Scientist: The target is a hemoglobin, and the site is a mostly helical surface where greasy side chains lie among hydroxyls, charges and exposed backbone. How does a binder cover the nonpolar parts without leaving polar groups stranded?

The target sequence: MSESVYAAIGGQETIEAVVTDFYQMVCYDHQLNQYFDETDMDSLRDHQIEFLSMVTGGPVDYSGAEMREAHAEFDIIQAEFTLITEYLQRALAQNGVSETNVDKILSTVATFEAAILDQ

The starting design, a 90-residue minibinder: PPPRTPEETRELIREILRDGPTDDSYHRAMMVLMRAARNSPDSADILGAIAQLMMAPPGEREELERRVREVLRGYPDLLELFDIIMAAAQ

In silico complex, binder last:
């Protein structure tokens, strides 16, 4: 309990690796890759790094407007929520995130997704 | 199942924290608060502030707690839930 979840999982380096691995999985998935044909993947990657950094308690100043902007691209994938969650879980685990912290991160992300979609 | 009433939500948080805060019970109580807040007009700002506090180490929570209280200023029922959690976590 002496550090944030962000620091405990390895900070920005881990978050960047997780996001990279996540989108590699998404882009090769036949059900999901169609949603990214016209997407600026560098911008999407940067937004998701900021989002996960915020969710884990990282040193980011993240507003509700920036959060909604980052999730606009995530909303494209909402119809495949189960697959997205499985890929995020796998990306976290393969980058050394503990099962306890994976559960914390996934439950928090799910609550944000539900809230953003209702607006 | 039907949605919880405000009183049922308060009692759930008290029950989760009954035996003192652990990392797990603190997280679970904060998730109850986040789920209660998700339909609010300012939900993105509220959830962001709560997530930052929830994921922070205990020694860094004072400023983050102040931020949560600021975003909850217009939501007295949510602020009450937050106060219950923070009183138990001291």
């Amino acid at each position: 309990m002496s550090e944030s979840v962000y620091a405990a999982i390895g900070g920005q380096e881990t978050i960047e690796a997780v996001v990279t691995d996540f989108y590699q999985m998404v882009c090769y998935d036949h059900q999901l890759n169609q949603y990214f044909d016209e997407t600026d993947m560098d911008s999407l990657r940067d937004h998701q790094i900021e989002f996960l950094s915020m969710v884990t308690g990282g040193p980011v100043d993240y507003s509700g407007a920036e959060m909604r902007e980052a999730h606009a691209e995530f909303d494209i994938i909402q119809a495949e929520f189960t697959l997205i969650t499985e890929y995020l879980q796998r990306a976290l685990a393969q980058n050394g995130v503990s099962e306890t912290n994976v559960d914390k991160i996934l439950s928090t992300v799910a609550t944000f997704e539900a809230a953003i979609l209702d607006q | 199942p039907p949605p919880r009433t405000p009183e049922e939500t308060r009692e759930l948080i008290r029950e989760i924290l009954r035996d003192g805060p652990t990392d797990d019970s603190y997280h679970r109580a904060m998730m109850v608060l986040m789920r209660a807040a998700r339909n609010s007009p300012d939900s993105a700002d509220i959830l962001g502030a709560i997530a930052q506090l929830m994921m922070a180490p205990p020694g860094e929570r004072e400023e983050l707690e102040r931020r949560v209280r600021e975003v909850l200023r217009g939501y007295p029922d949510l602020l009450e839930l937050f106060d219950i959690i923070m009183a138990a976590a001291q």

Colleague: It starts by laying its second and third helices across the site. The structures, and every verdict on whether binding strengthens, weakens or holds, are computed rather than measured. Each step is compared with the reference, the best design up to then.

Scientist: Take M34K. The binder's Met34, in helix 2, rests on the target's Phe112. What does lysine do there?

Colleague: Predicted affinity falls sharply, and no reliable bound arrangement emerges. Putting a charge against an aromatic patch probably costs water contacts that nothing replaces.

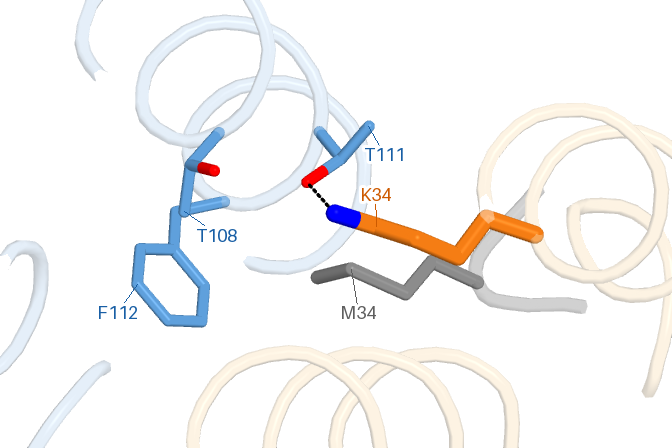
M34K near the target's Thr108, Thr111 and Phe112, with the old side chain gray, the new one orange and target residues blue. The close-ups each come from a single predicted structure, whose polar contacts are dashed; the discussion ignores those that don't recur across predictions.

Scientist: And M31Y? Met31 lies a turn earlier, against the target's Ser107 and Thr108.

Colleague: The calculation strongly disfavors it and cannot place the binder with confidence. A flexible, nonpolar methionine may fit against that helix in a way a rigid ring cannot.

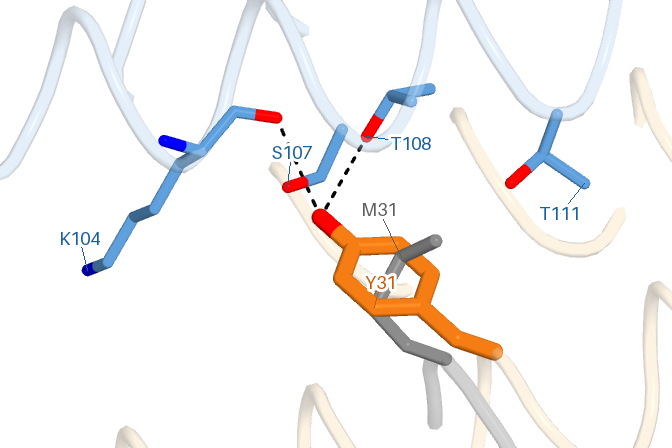
M31Y with the target's Lys104, Ser107, Thr108 and Thr111.

Scientist: What about D23M+M31Q? Besides Met31, that changes Asp23 in helix 2, which only grazes the target's Met1 and Lys104.

Colleague: Predicted affinity again drops steeply, with no dependable pose. Glutamine is about as long as methionine but polar, so position 31 may need nonpolar character as well as shape. The loss of the aspartate could also be responsible.

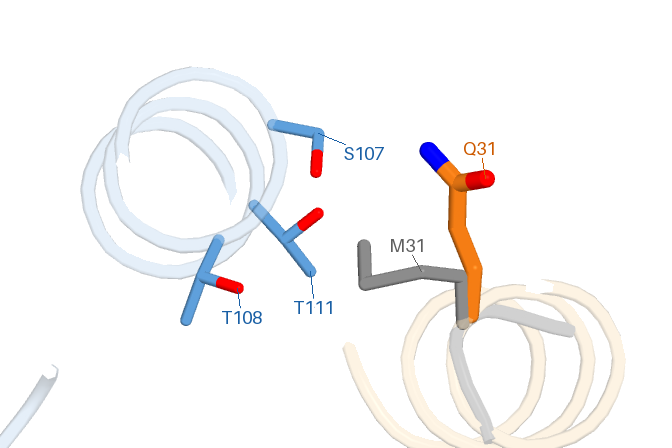
M31Q, laid onto the earlier design's pose, with the target's Ser107, Thr108 and Thr111.

Scientist: M54L+M55I is in helix 3. The binder's Met54 touches the target's Thr108. Its Met55 lies against the target's Val5, Thr56 and Lys104, and makes a backbone-to-backbone hydrogen bond with Val5.

Colleague: The pair is heavily disfavored, and the model finds no convincing complex. Both replacements are hydrophobic, so shape is the likelier problem. Isoleucine branches right beside the backbone, though this step cannot separate its effect from the leucine's.

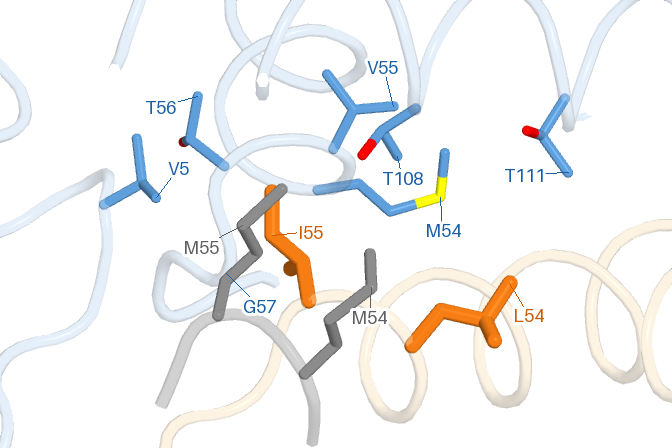
M54L+M55I with the target's Val5, Met54, Val55, Thr56, Gly57, Thr108 and Thr111.

Scientist: How does H27F fare? His27, in helix 2, leans on the target's Lys104 and hydrogen-bonds to Ser107.

Colleague: Predicted affinity rises, and this becomes the reference. Phe27 gives up the hydrogen bond but stays against Lys104. Lysine has a long hydrocarbon stem beneath its charge, which probably suits a nonpolar ring.

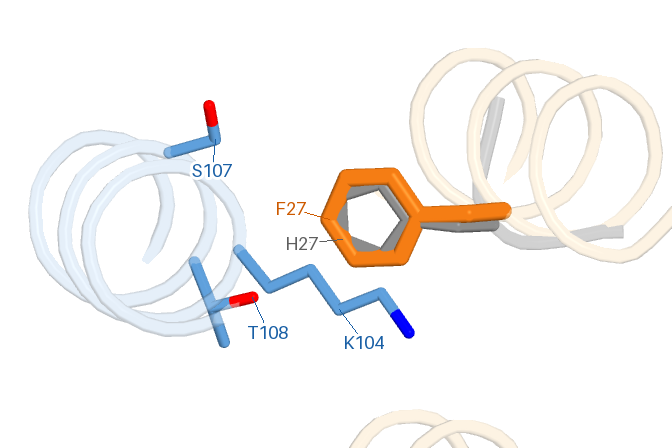
H27F with the target's Lys104, Ser107 and Thr108.

Scientist: Consider L47S+P58L. Leu47, in helix 3, covers the target's Thr111 and Phe112, while Pro58, in helix 4, just brushes its Met1.

Colleague: The calculation disfavors it by a wide margin. Ser47 touches only Phe112, and Leu58 skims the target's Ser2. The binder's Met31 and Met34 now reach Thr111, but its Gln52 loses a hydrogen bond to the backbone of the target's Gly58. A small hydroxyl side chain is probably poor cover for Phe112, although losing the proline may matter too.

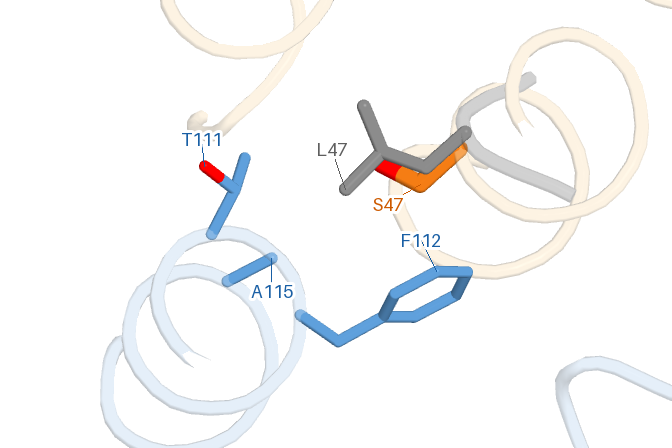
L47S with the target's Thr111, Phe112 and Ala115.

Scientist: F27R replaces the ring that now sits on the target's Lys104. What happens?

Colleague: Predicted affinity plunges, and the binder's placement becomes uncertain. Arginine would bring a positive charge next to a lysine, a plausible repulsion that phenylalanine and a mostly neutral histidine avoid.

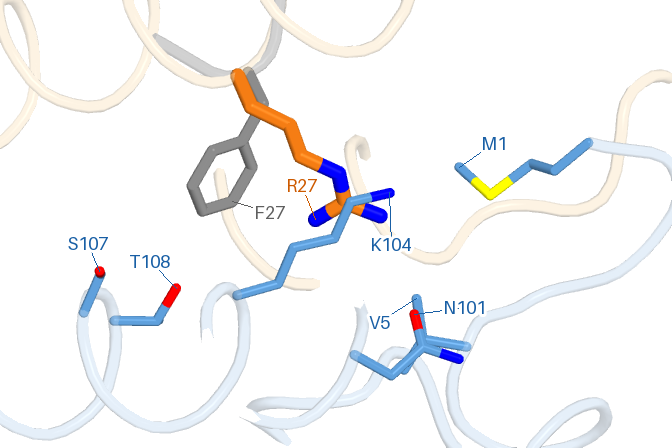
F27R, laid onto the earlier design's pose, with the target's Met1, Val5, Asn101, Lys104, Ser107 and Thr108.

Scientist: And Q52L? Gln52, in helix 3, lies over the target's Gly57 and hydrogen-bonds to the backbone of its Met54 and Gly58.

Colleague: It is strongly disfavored. Leu52 touches the target's Met54 but makes neither hydrogen bond. Exposed backbone at the end of a helix likely prefers a polar neighbor, since leucine can block water without replacing it.

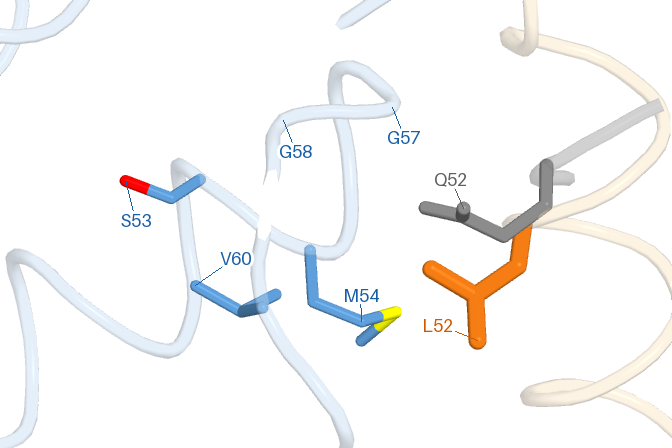
Q52L with the target's Ser53, Met54, Gly57, Gly58 and Val60.

Scientist: D23T+P41T changes Asp23, which faintly touches the target's Met1, and Pro41, a loop residue just within reach of its Gln119.

Colleague: Predicted affinity falls a long way, and no trustworthy pose remains. Such light contacts do not explain that. Either residue might help shape the binder itself, but neither is changed alone here.

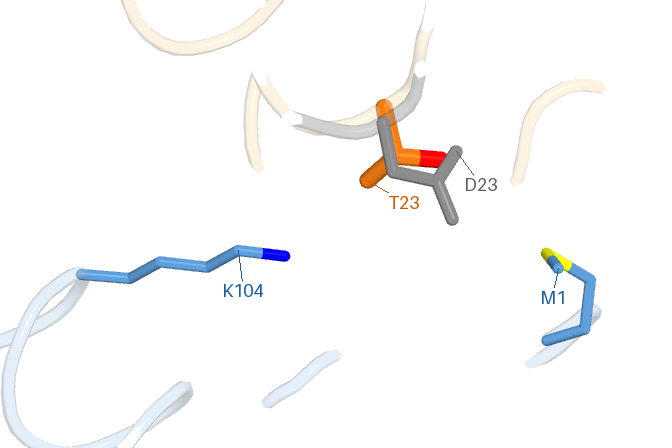
D23T with the target's Met1 and Lys104.

Scientist: What about A44W? Ala44, early in helix 3, touches the target's Gly64.

Colleague: The calculation favors it, so Trp44 joins Phe27 in the reference. The indole reaches the target's Phe51, Gly64, Met67, Arg68, His71, Phe112 and Ile116, and the residue hydrogen-bonds to the backbone of Tyr62. It appears to fill a largely hydrophobic pocket that alanine leaves open. The binder's Met34 and Ala51 lose contact with Phe112, and Met34 moves onto Thr108.

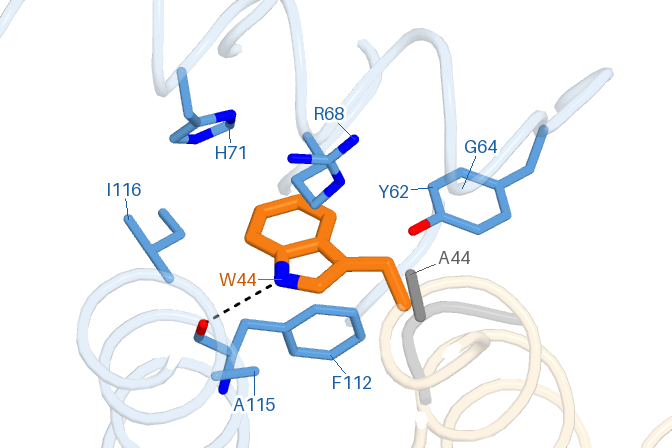
A44W with the target's Tyr62, Gly64, Arg68, His71, Phe112, Ala115 and Ile116.

Scientist: M54A shortens the binder's Met54, which sits on the target's Thr108. Does that register?

Colleague: Predicted affinity is essentially unchanged, and the reference stays. Ala54 only grazes the target's Met1. The binder's Leu47 lets go of Thr111, while its Met55 gains the target's Val55 and its Pro57 gains Met1. The long side chain at 54 seems dispensable.

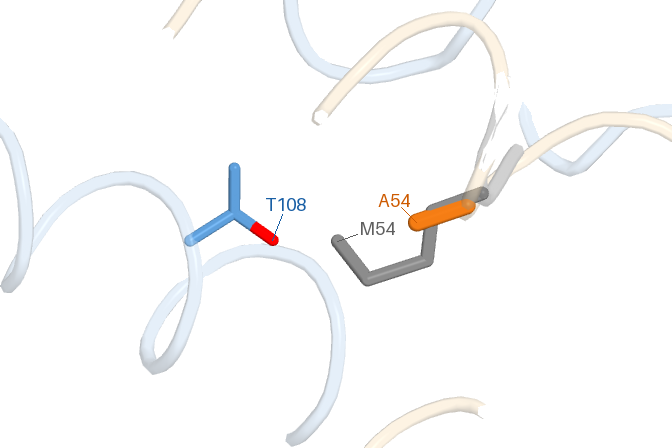
M54A with the target's Thr108.

Scientist: And M55L? The binder's Met55 now spans the target's Val5, Thr56, Lys104 and Thr108, with its backbone bond to Val5.

Colleague: That is disfavored. Leu55 keeps only Thr56, and the backbone bond disappears. Elsewhere, the binder's Phe27 leaves Ser107 and its Met34 leaves Thr108. The slender, unbranched methionine probably threads between these target residues more easily than leucine.

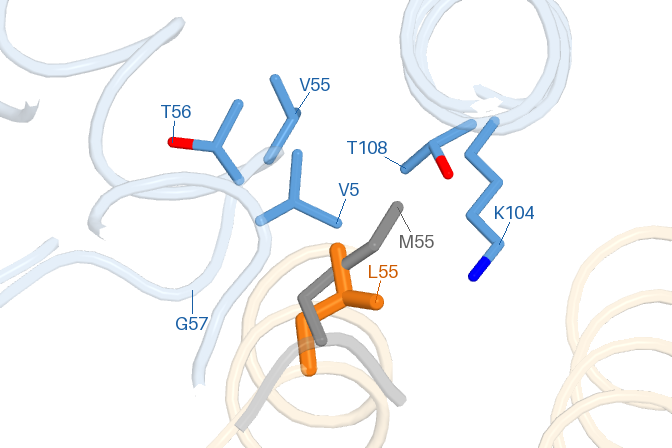
M55L with the target's Val5, Val55, Thr56, Gly57, Lys104 and Thr108.

Scientist: Take R38F+L47I. Arg38, in helix 2, rests on the target's Ala115 and forms a salt bridge with Asp118. Leu47 is on Thr111 and Phe112.

Colleague: Predicted affinity drops greatly. Phe38 touches Thr111, Ala114 and Ala115 and hydrogen-bonds to the backbone of Gln119, while Ile47 keeps leucine's partners. The salt bridge is gone, as is Met34's contact with Thr108. Losing the charge pair may outweigh the added nonpolar contact, though isoleucine's branching could contribute.

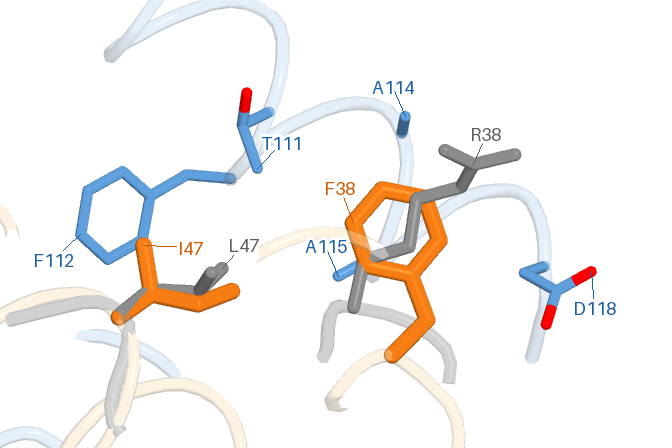
R38F+L47I with the target's Thr111, Phe112, Ala114, Ala115 and Asp118.

Scientist: How about M54T+P57A? The binder's Met54 is on the target's Thr108, and Pro57, in the loop after helix 3, lies along its Glu3 and Ser4.

Colleague: Predicted affinity rises, and both mutations enter the reference. Thr54 merely brushes the target's Met1, Ala57 keeps Glu3, and the binder's Met55 gains Val55. Meanwhile Met31 leaves Thr108, and Gln52 loses its hydrogen bond to the target's Met54, so that bond is apparently not essential. The contacts do not clearly explain the gain. Smaller residues may let Met55 settle, but neither mutation can take the credit alone.

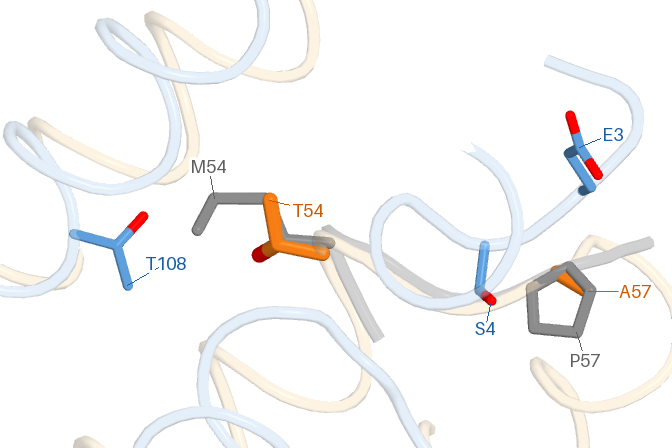
M54T+P57A with the target's Glu3, Ser4 and Thr108.

Scientist: And M55F? In this reference the binder's Met55 contacts the target's Val5, Val55, Thr56, Lys104 and Ile105, still with the backbone bond.

Colleague: The calculation disfavors it. Phe55 keeps that bond and most of the neighbors, but trades Ile105 for Thr108, and Phe27 slips off Ser107. As with leucine, I infer that a broader side chain fits this recess less well than methionine.

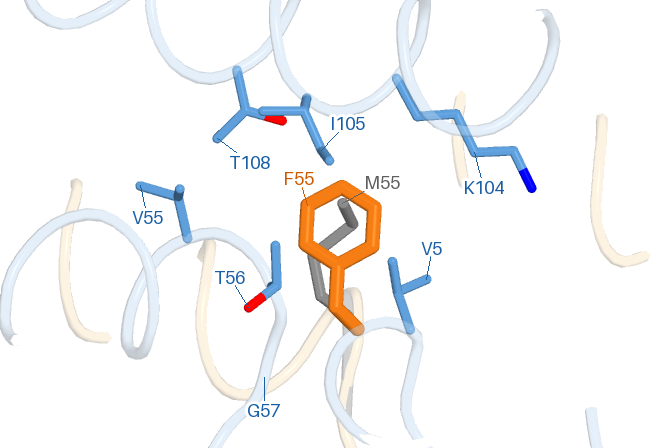
M55F with the target's Val5, Val55, Thr56, Gly57, Lys104, Ile105 and Thr108.

Scientist: L47V+R61K alters Leu47, over the target's Thr111 and Phe112, and Arg61 in helix 4, which hardly reaches its Met1.

Colleague: Predicted affinity holds about level, so neither is kept. Val47 retains Phe112 but not Thr111, and Lys61 has no steady partner on the target. A smaller hydrophobic residue seems adequate at 47. Since valine branches like isoleucine, this also points toward R38F as the trouble in that earlier pair, without proving it.

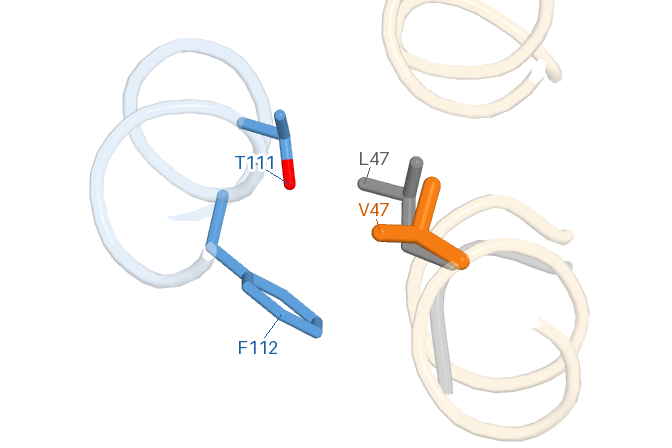
L47V with the target's Thr111 and Phe112.

Scientist: What does P41R do? The loop's Pro41 now has a backbone hydrogen bond to the target's Arg68.

Colleague: The calculation is indifferent, and the proline stays. Arg41 makes only glancing contact with Arg68, and the bond is lost. This position probably faces mostly solvent. Its tolerance casts some suspicion on D23T in the earlier pair, though threonine could behave differently from arginine at 41.

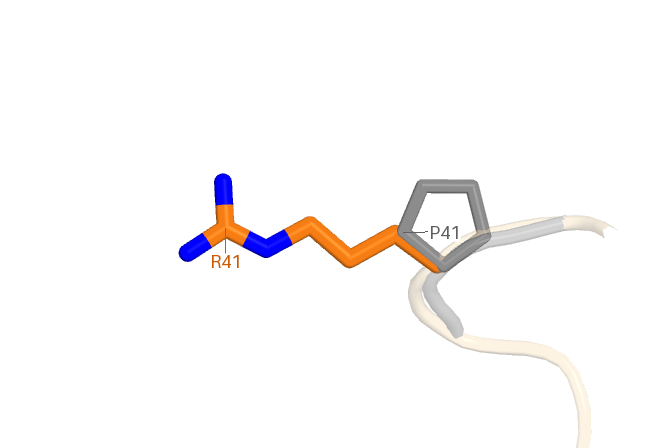
P41R, with no target residue close enough to be drawn.

Scientist: F27H+W44F changes two rings. Phe27 lies on the target's Lys104 and Ser107, and Trp44 occupies the pocket around its Phe51, His71 and Phe112.

Colleague: Predicted affinity falls. His27 regains the hydrogen bond to Ser107. Phe44 still touches Gly64, Met67, Arg68, Phe112, Ala115 and Ile116, but misses Phe51, His71 and the bond to Tyr62. The smaller ring may underfill the pocket, but histidine at 27 is already the less favored residue and could account for the drop by itself.

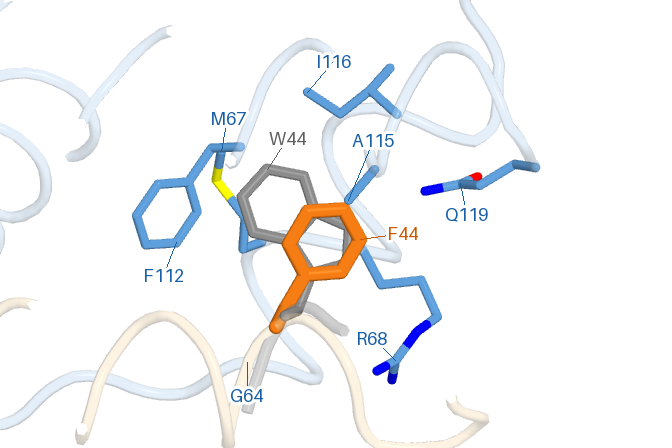
W44F with the target's Gly64, Met67, Arg68, Phe112, Ala115, Ile116 and Gln119.

Scientist: And D45N? Asp45, in helix 3, hydrogen-bonds to the backbone of the target's Gly64.

Colleague: Predicted affinity stays about the same, and the reference is unchanged. Asn45 makes a hydrogen bond to the same backbone, which suggests that the negative charge is unnecessary.

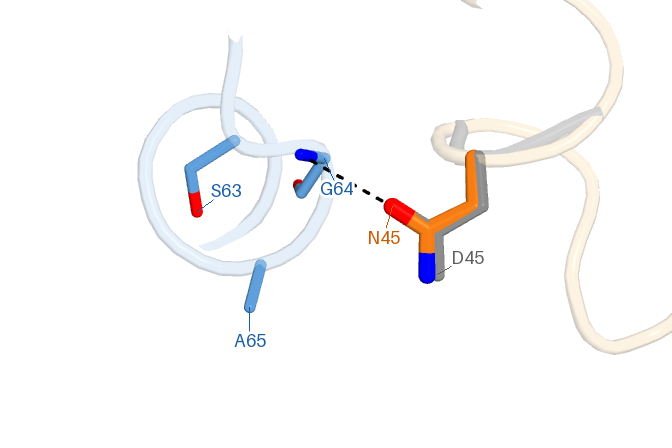
D45N with the target's Ser63, Gly64 and Ala65.

Scientist: Which design comes out best overall?

Colleague: The one carrying H27F+A44W+M54T+P57A. The calculation favors it greatly over the start and models its interface with confidence.

Its sequence: PPPRTPEETRELIREILRDGPTDDSYFRAMMVLMRAARNSPDSWDILGAIAQLTMAAPGEREELERRVREVLRGYPDLLELFDIIMAAAQ

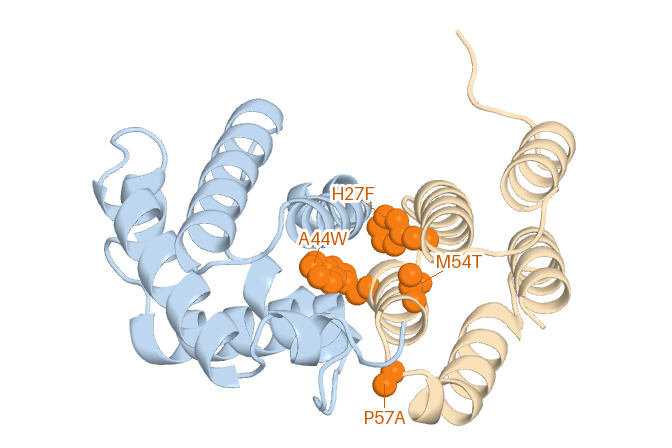
The whole final complex, with the target pale blue, the binder pale orange and the side chains that differ from the start as orange spheres.

Scientist: So what does this target want from a binder?

Colleague: The predictions favor a large aromatic at binder position 44, with tryptophan filling the pocket by the target's Phe51, His71 and Phe112. They favor phenylalanine at 27 against the stem of Lys104, and methionine at 55 in the recess by Val5 and Ile105. Between these, they support keeping the methionines at 31 and 34 and a hydrophobic residue at 47.

Near exposed target backbone, they favor polar side chains: glutamine at 52, and aspartate or asparagine at 45. Smaller residues at 54 and 57 are favored as a pair. Asp23 and Arg38 look worth keeping, though that evidence comes only from paired mutations. The things to avoid are positive charge at 27 or 34, tyrosine at 31, leucine at 52, and branched or aromatic substitutes for methionine at 55.